Student: The target is a copper-binding protein from Hydrogenophaga: MNRCPTPGQRLRRITLAALALASVTLWPAAQAQTLHRMFPGKALRGTLVVLQPPVITMDGVQNRLAPGSRIRATNNLMVLSGTVVGQELTVNYVLTPDGQVHDVWILTDIEAAEKRPRAADLSN

The starting nanobody, numbered sequentially along its chain, is: QVQLVESGGGSVQAGGSLRLSCAASGRTISTYRMAWFRQAPGKERENVAVIFSKGGGTYYAESVKGRFTISRDNAKNTVYLQMNSLKPEDTAVYYCAAVGGTSPGGGPYSPYAYWGQGTQVTVSS

Tutor: All structures here are computed, and each effect on binding is a prediction from scoring them, not a measurement.

Student: What does Y59G do in the binder's CDR2?

Tutor: It is expected to hurt. Tyr59 rests against the target's Asp109 and Ile110, and with glycine the model finds no reliable binding arrangement. The ring probably supplies useful cover for that helical patch.

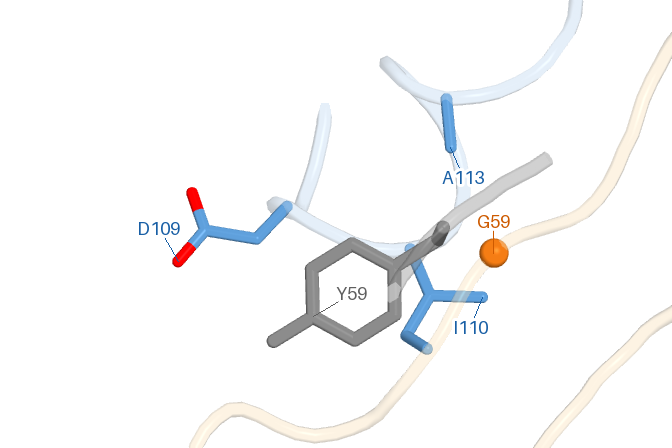
Y59G beside target Asp109, Ile110 and Ala113, with the old side chain gray, the new orange and the target blue. Dashes in these pictures mark polar contacts in a single prediction; the description keeps to bonds found in a majority of the models.

Student: And R33G+S110A, in CDR1 and CDR3?

Tutor: That design ranks far lower, and its placement is uncertain. In the baseline, Arg33 hydrogen-bonds to the backbone of target Arg37, while Ser110 pairs backbone to backbone with target His36. Glycine cannot reproduce arginine's reach, but the two replacements' effects cannot be separated.

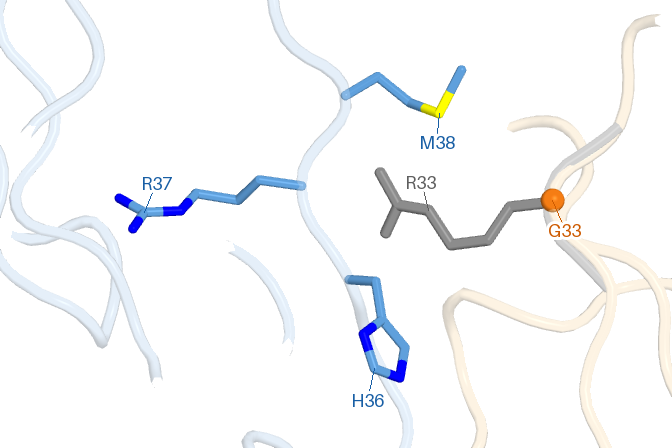
R33G overlaid on the earlier pose, near target His36, Arg37 and Met38.

Student: What about T58S in CDR2?

Tutor: The score is essentially unchanged. Either side chain only grazes target Ala113. The binder shifts, gaining a backbone bond from Gly56 to target Lys115 and losing Tyr59's contact with target Asp109. Threonine's methyl seems to matter little, and the baseline stays.

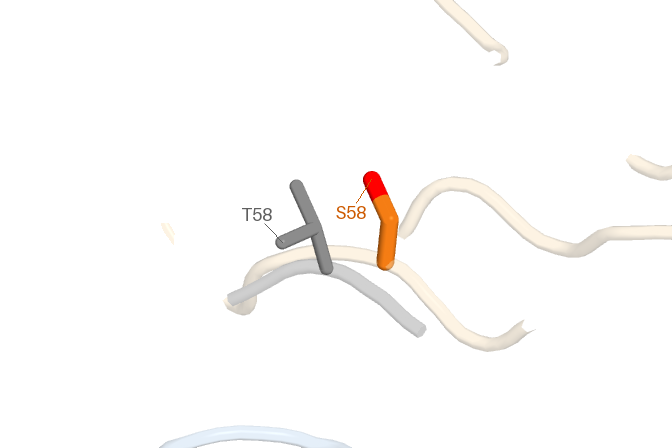
A close-up of T58S in the binder.

Student: How does Y59M+Y112H fare?

Tutor: By the model, it is much less likely to bind, and no dependable pose emerges. It removes both the CDR2 tyrosine lying against target Asp109 and Ile110 and the CDR3 tyrosine that contacts and hydrogen-bonds to target His36. Either loss could be responsible.

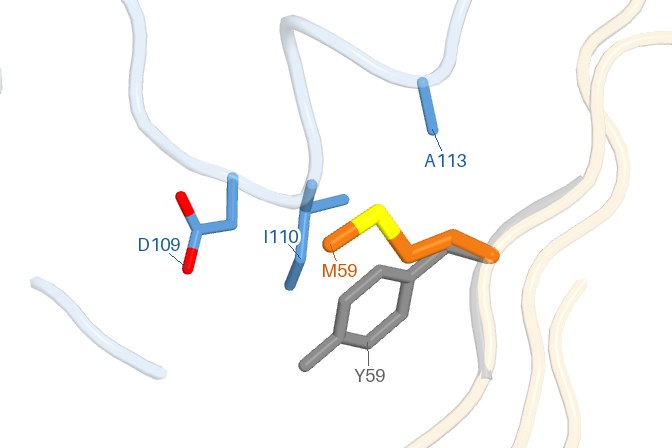
Y59M overlaid on the earlier pose, near target Asp109, Ile110 and Ala113.

Student: What happens with Y59W?

Tutor: It is expected to help, and becomes the baseline. In a shifted pose, Trp59 keeps tyrosine's contacts with target Asp109 and Ile110 and adds a hydrogen bond to Asp109. Indole offers a broad face for the isoleucine and an NH donor for the aspartate, which plausibly suits this mixed surface.

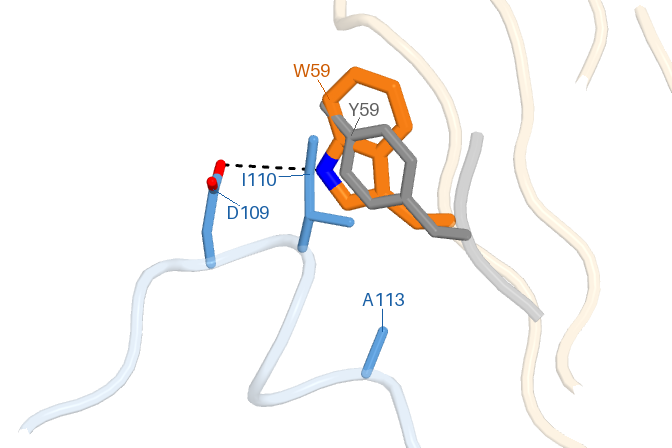
Y59W beside target Asp109, Ile110 and Ala113.

Student: And G57R, nearby in CDR2?

Tutor: It is far inferior by the score. Gly57 lightly brushes target Ala113 and Lys115, whereas the arginine design cannot be placed with confidence. A long, positive side chain may be crowded here, or repelled by that lysine.

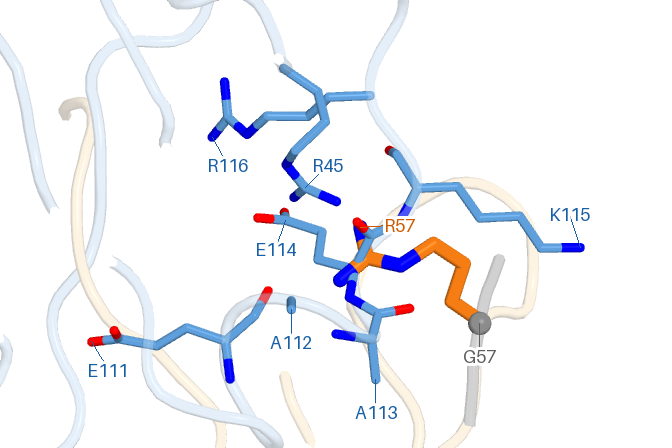
G57R overlaid on the earlier pose, with target neighbours including Ala113, Glu114, Lys115 and Arg116.

Student: What comes of G100D+G106Q in CDR3?

Tutor: The pair ranks far higher and is carried forward. Neither glycine holds a steady contact in the Trp59 baseline. Now Gln106 lies against target Pro40 and Trp105, and Asp100 just reaches target Met38.

The binder also repositions: framework Phe37 meets target Thr34, Val99 meets target His36, and Tyr109 hydrogen-bonds to the backbone of target Thr74. Replacing two glycines may steady the loop, though neither replacement can be credited alone.

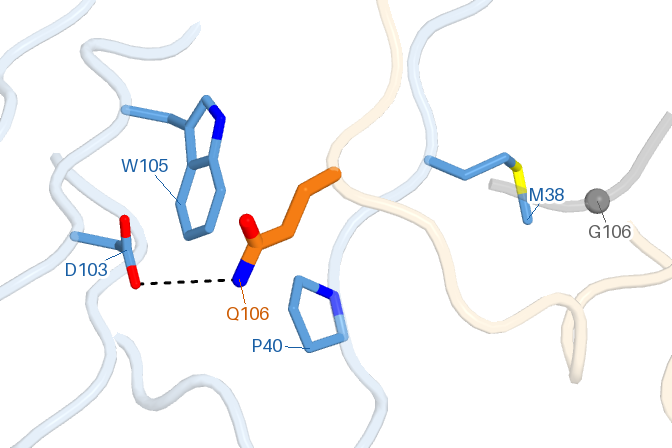
G106Q near target Met38, Pro40, Asp103 and Trp105, with the old binder overlaid on the new pose.

Student: How about D100K+S110I in the same loop?

Tutor: This is expected to hurt badly, and the pose becomes uncertain. Baseline Asp100 has only marginal contact with target Met38, but Ser110 makes backbone hydrogen bonds with target His36. Branched isoleucine might disturb that close pairing, or the charge reversal might unsettle the loop.

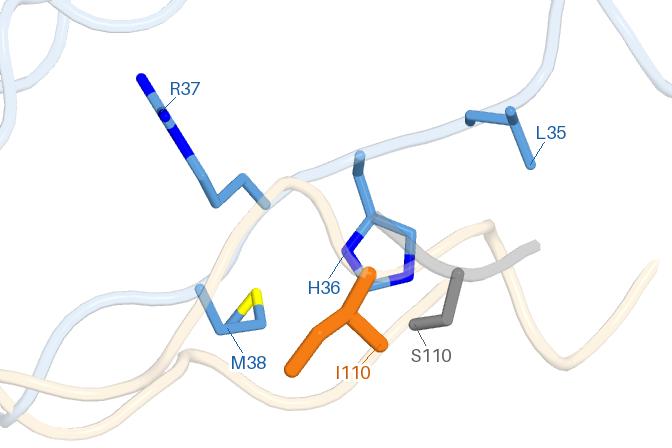
S110I overlaid on the earlier pose, near target Leu35, His36, Arg37 and Met38.

Student: What does K54D do in CDR2?

Tutor: The design ranks lower. Lys54 skims target Lys115, so an acid might seem attractive, yet aspartate finds no lasting partner. The pose moves, and although Gly56 gains a backbone bond to Lys115, binder Tyr109 loses its contacts with target His36, Arg37 and Thr74. That distant loss may outweigh any electrostatic benefit.

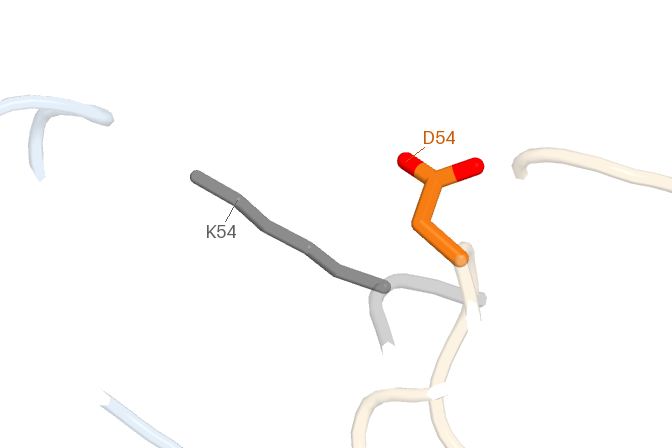
K54D, with the old binder overlaid on the new pose.

Student: And P108L in CDR3?

Tutor: The model makes it much less likely to bind. Proline's faint contacts with target His36 and Asn76 give way to equally faint ones with Arg37 and Met38. Binder Phe37, Val99 and Tyr109 lose contact with target Thr34, His36 and Arg37, respectively. Leucine's bulk may disturb how the loop sits.

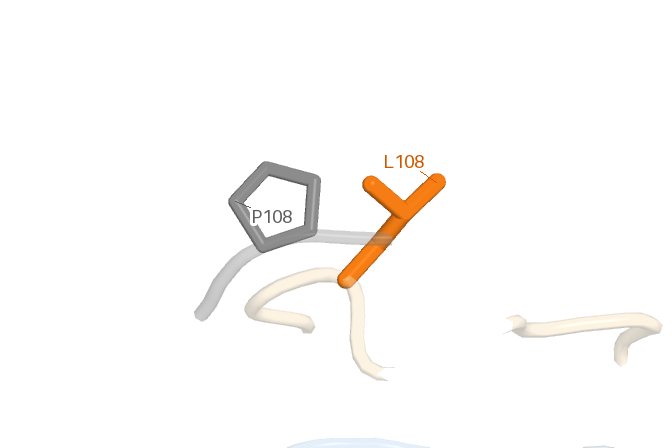
P108L, with the old binder overlaid on the new pose.

Student: What about G105E?

Tutor: It is inferior by the score. Gly105 in CDR3 passes lightly over target Met38, Phe39 and Pro40. Glutamate keeps no steady contact, and framework Trp115 parts from target Thr34. That nonpolar stretch offers little to a carboxylate, and the loop may need glycine's flexibility.

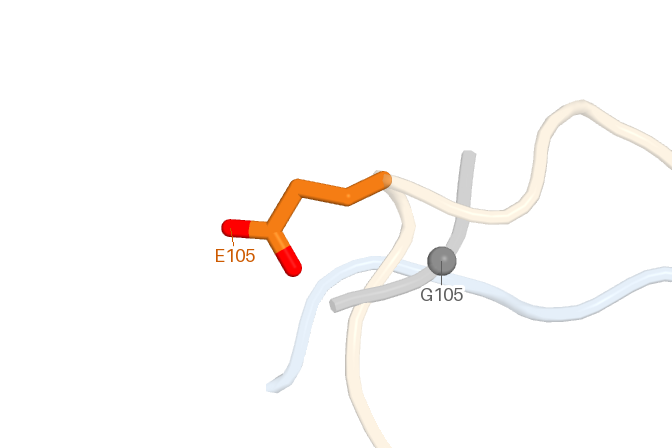
G105E, with the old binder overlaid on the new pose.

Student: How does K54G compare with the baseline?

Tutor: It ranks lower. The light contact with target Lys115 disappears. Binder Arg33 gains contact with target His36 and Gly56 bonds to Lys115, but hydrogen bonds from binder Tyr109 to target Glu111 and from Pro111 to His36 are lost. Since aspartate also hurts, lysine may support the pose indirectly; its own contacts do not explain why.

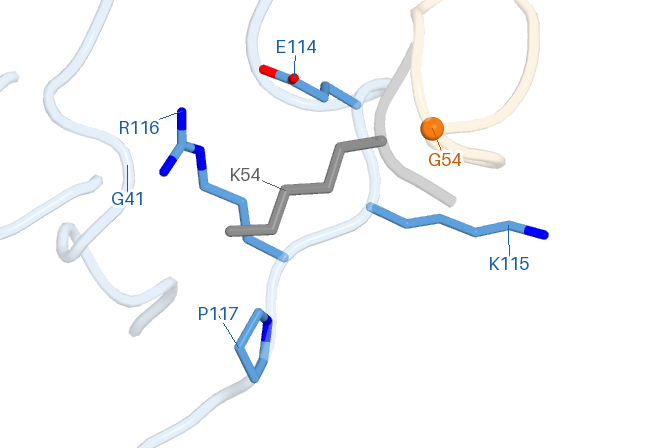
K54G near target Glu114, Lys115, Arg116 and Pro117.

Student: What is the effect of S110W?

Tutor: It is expected to hurt. Serine's backbone bonds with target His36 vanish, and tryptophan only brushes Leu35, His36 and Met38. In the shifted pose, binder Tyr112 gains a hydrogen bond to His36, but Val99 loses that histidine and Tyr109 loses target Asn76 and Glu111. A large ring probably keeps the backbones apart.

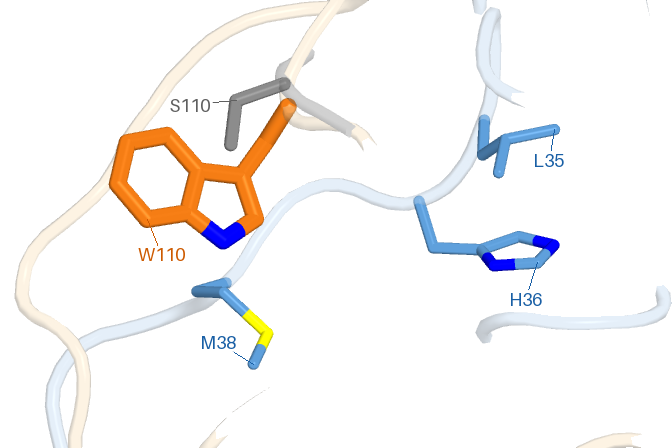
S110W beside target Leu35, His36 and Met38.

Student: And P108T?

Tutor: It is far superior by the score and becomes the baseline. Like proline, threonine touches target His36 and Asn76 only lightly, now with Arg37 and Met38 too. The gains lie next door: binder Gln106 and Gly107 pair with the backbone of Met38, and Gly107 also bonds to target Trp105.

These apparently outweigh the lost Tyr109 and Pro111 hydrogen bonds to target Glu111 and His36, and Tyr112's lost contact with target Thr34. Leucine shows that removing proline is not enough; a compact, polar residue may let the loop settle.

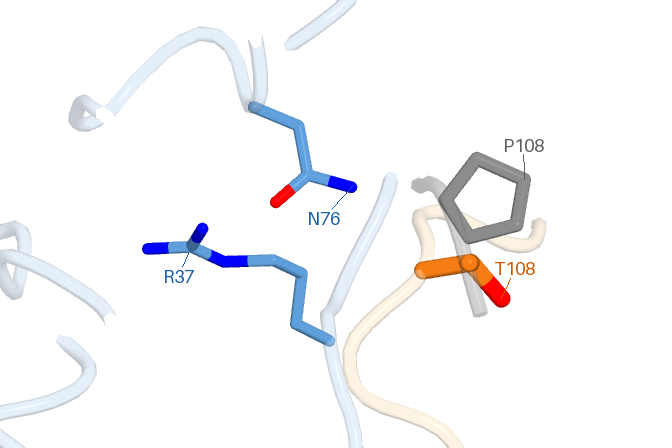
P108T beside target Arg37 and Asn76.

Student: What does V99L do at the base of CDR3?

Tutor: Binding becomes less likely, by the model. Valine sits against target His36, while leucine contacts Met38 instead. Binder Thr108 and Tyr112 gain backbone bonds to target Met38 and Thr34, and Ser110 meets Met38. However, Ser110 loses a bond to His36 and Tyr109 leaves target Asn75. The shorter valine seems to fit the arrangement around His36 better.

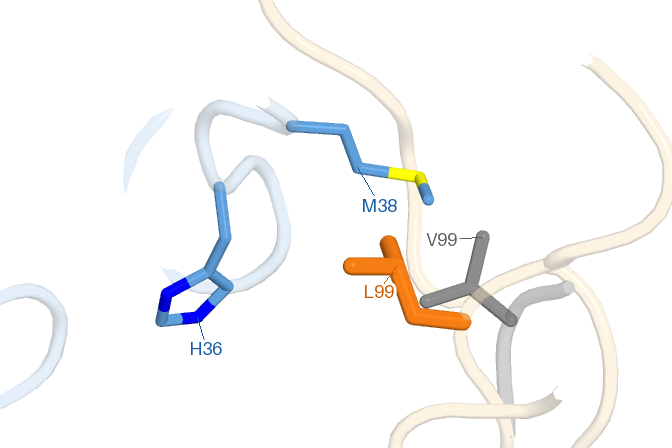
V99L near target His36 and Met38, with the old binder overlaid on the new pose.

Student: How about Q106E?

Tutor: It ranks about level, so the baseline keeps glutamine. Both residues pair with target Met38 through the backbone, which probably explains why exchanging an amide for a similarly sized acid matters little.

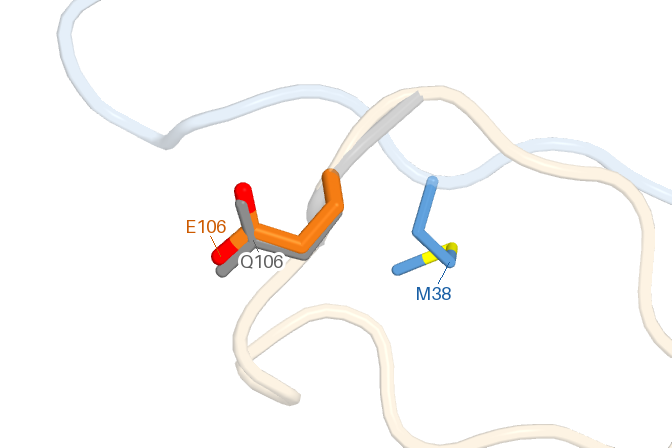
Q106E beside target Met38.

Student: And W59N+Y112S?

Tutor: That design ranks far lower, with no trustworthy pose. Baseline Trp59 covers target Asp109 and Ile110, and Tyr112 leans on target His36. Small polar side chains probably cannot replace those aromatic surfaces, though the share of each replacement is unknown.

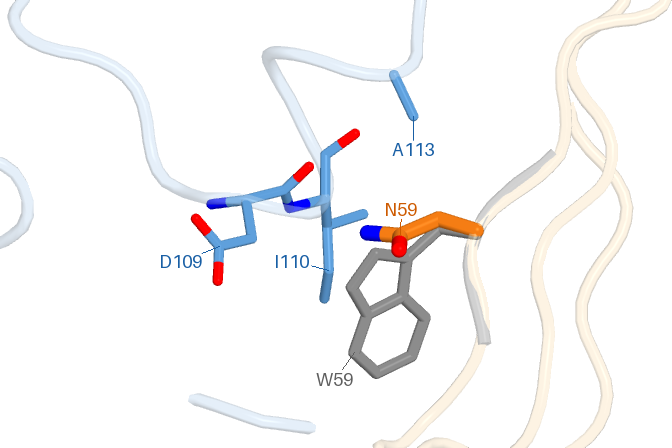
W59N overlaid on the earlier pose, near target Asp109, Ile110 and Ala113.

Student: Which design is best overall?

Tutor: The one carrying Y59W+G100D+G106Q+P108T, which ranks far above the start and has a confidently predicted interface: QVQLVESGGGSVQAGGSLRLSCAASGRTISTYRMAWFRQAPGKERENVAVIFSKGGGTWYAESVKGRFTISRDNAKNTVYLQMNSLKPEDTAVYYCAAVDGTSPGQGTYSPYAYWGQGTQVTVSS

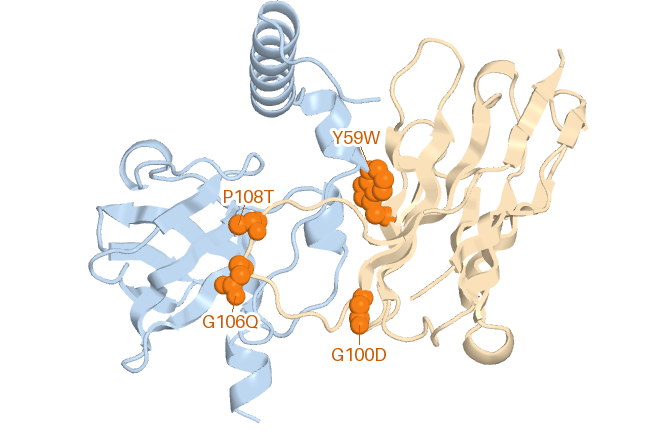
The final complex, with the target pale blue, the binder pale orange and side chains differing from the start as orange spheres.

Student: What does this target want from a binder?

Tutor: The predictions favor covering two areas. On the target's helical patch around Asp109 and Ile110, they favor a large aromatic at binder position 59, with tryptophan ahead of tyrosine. Binder Val50 and Phe52 add nonpolar contact with Ile110.

Along the target's Leu35 to Met38 loop, they favor close backbone pairing through binder positions 106, 107 and 110. That goes with small Ser110, compact Thr108 and Val99, and either glutamine or glutamate at 106. Around this pairing, binder Tyr109 bridges to the target's Thr74 to Asn76 loop, Tyr112 rests on target His36, Arg33 bonds to target Arg37, and the framework meets target Thr34.

The predictions argue against stripping the ring from binder position 59, removing Lys54, putting arginine at 57 or glutamate at 105, and adding hydrophobic bulk at 99, 108 or 110.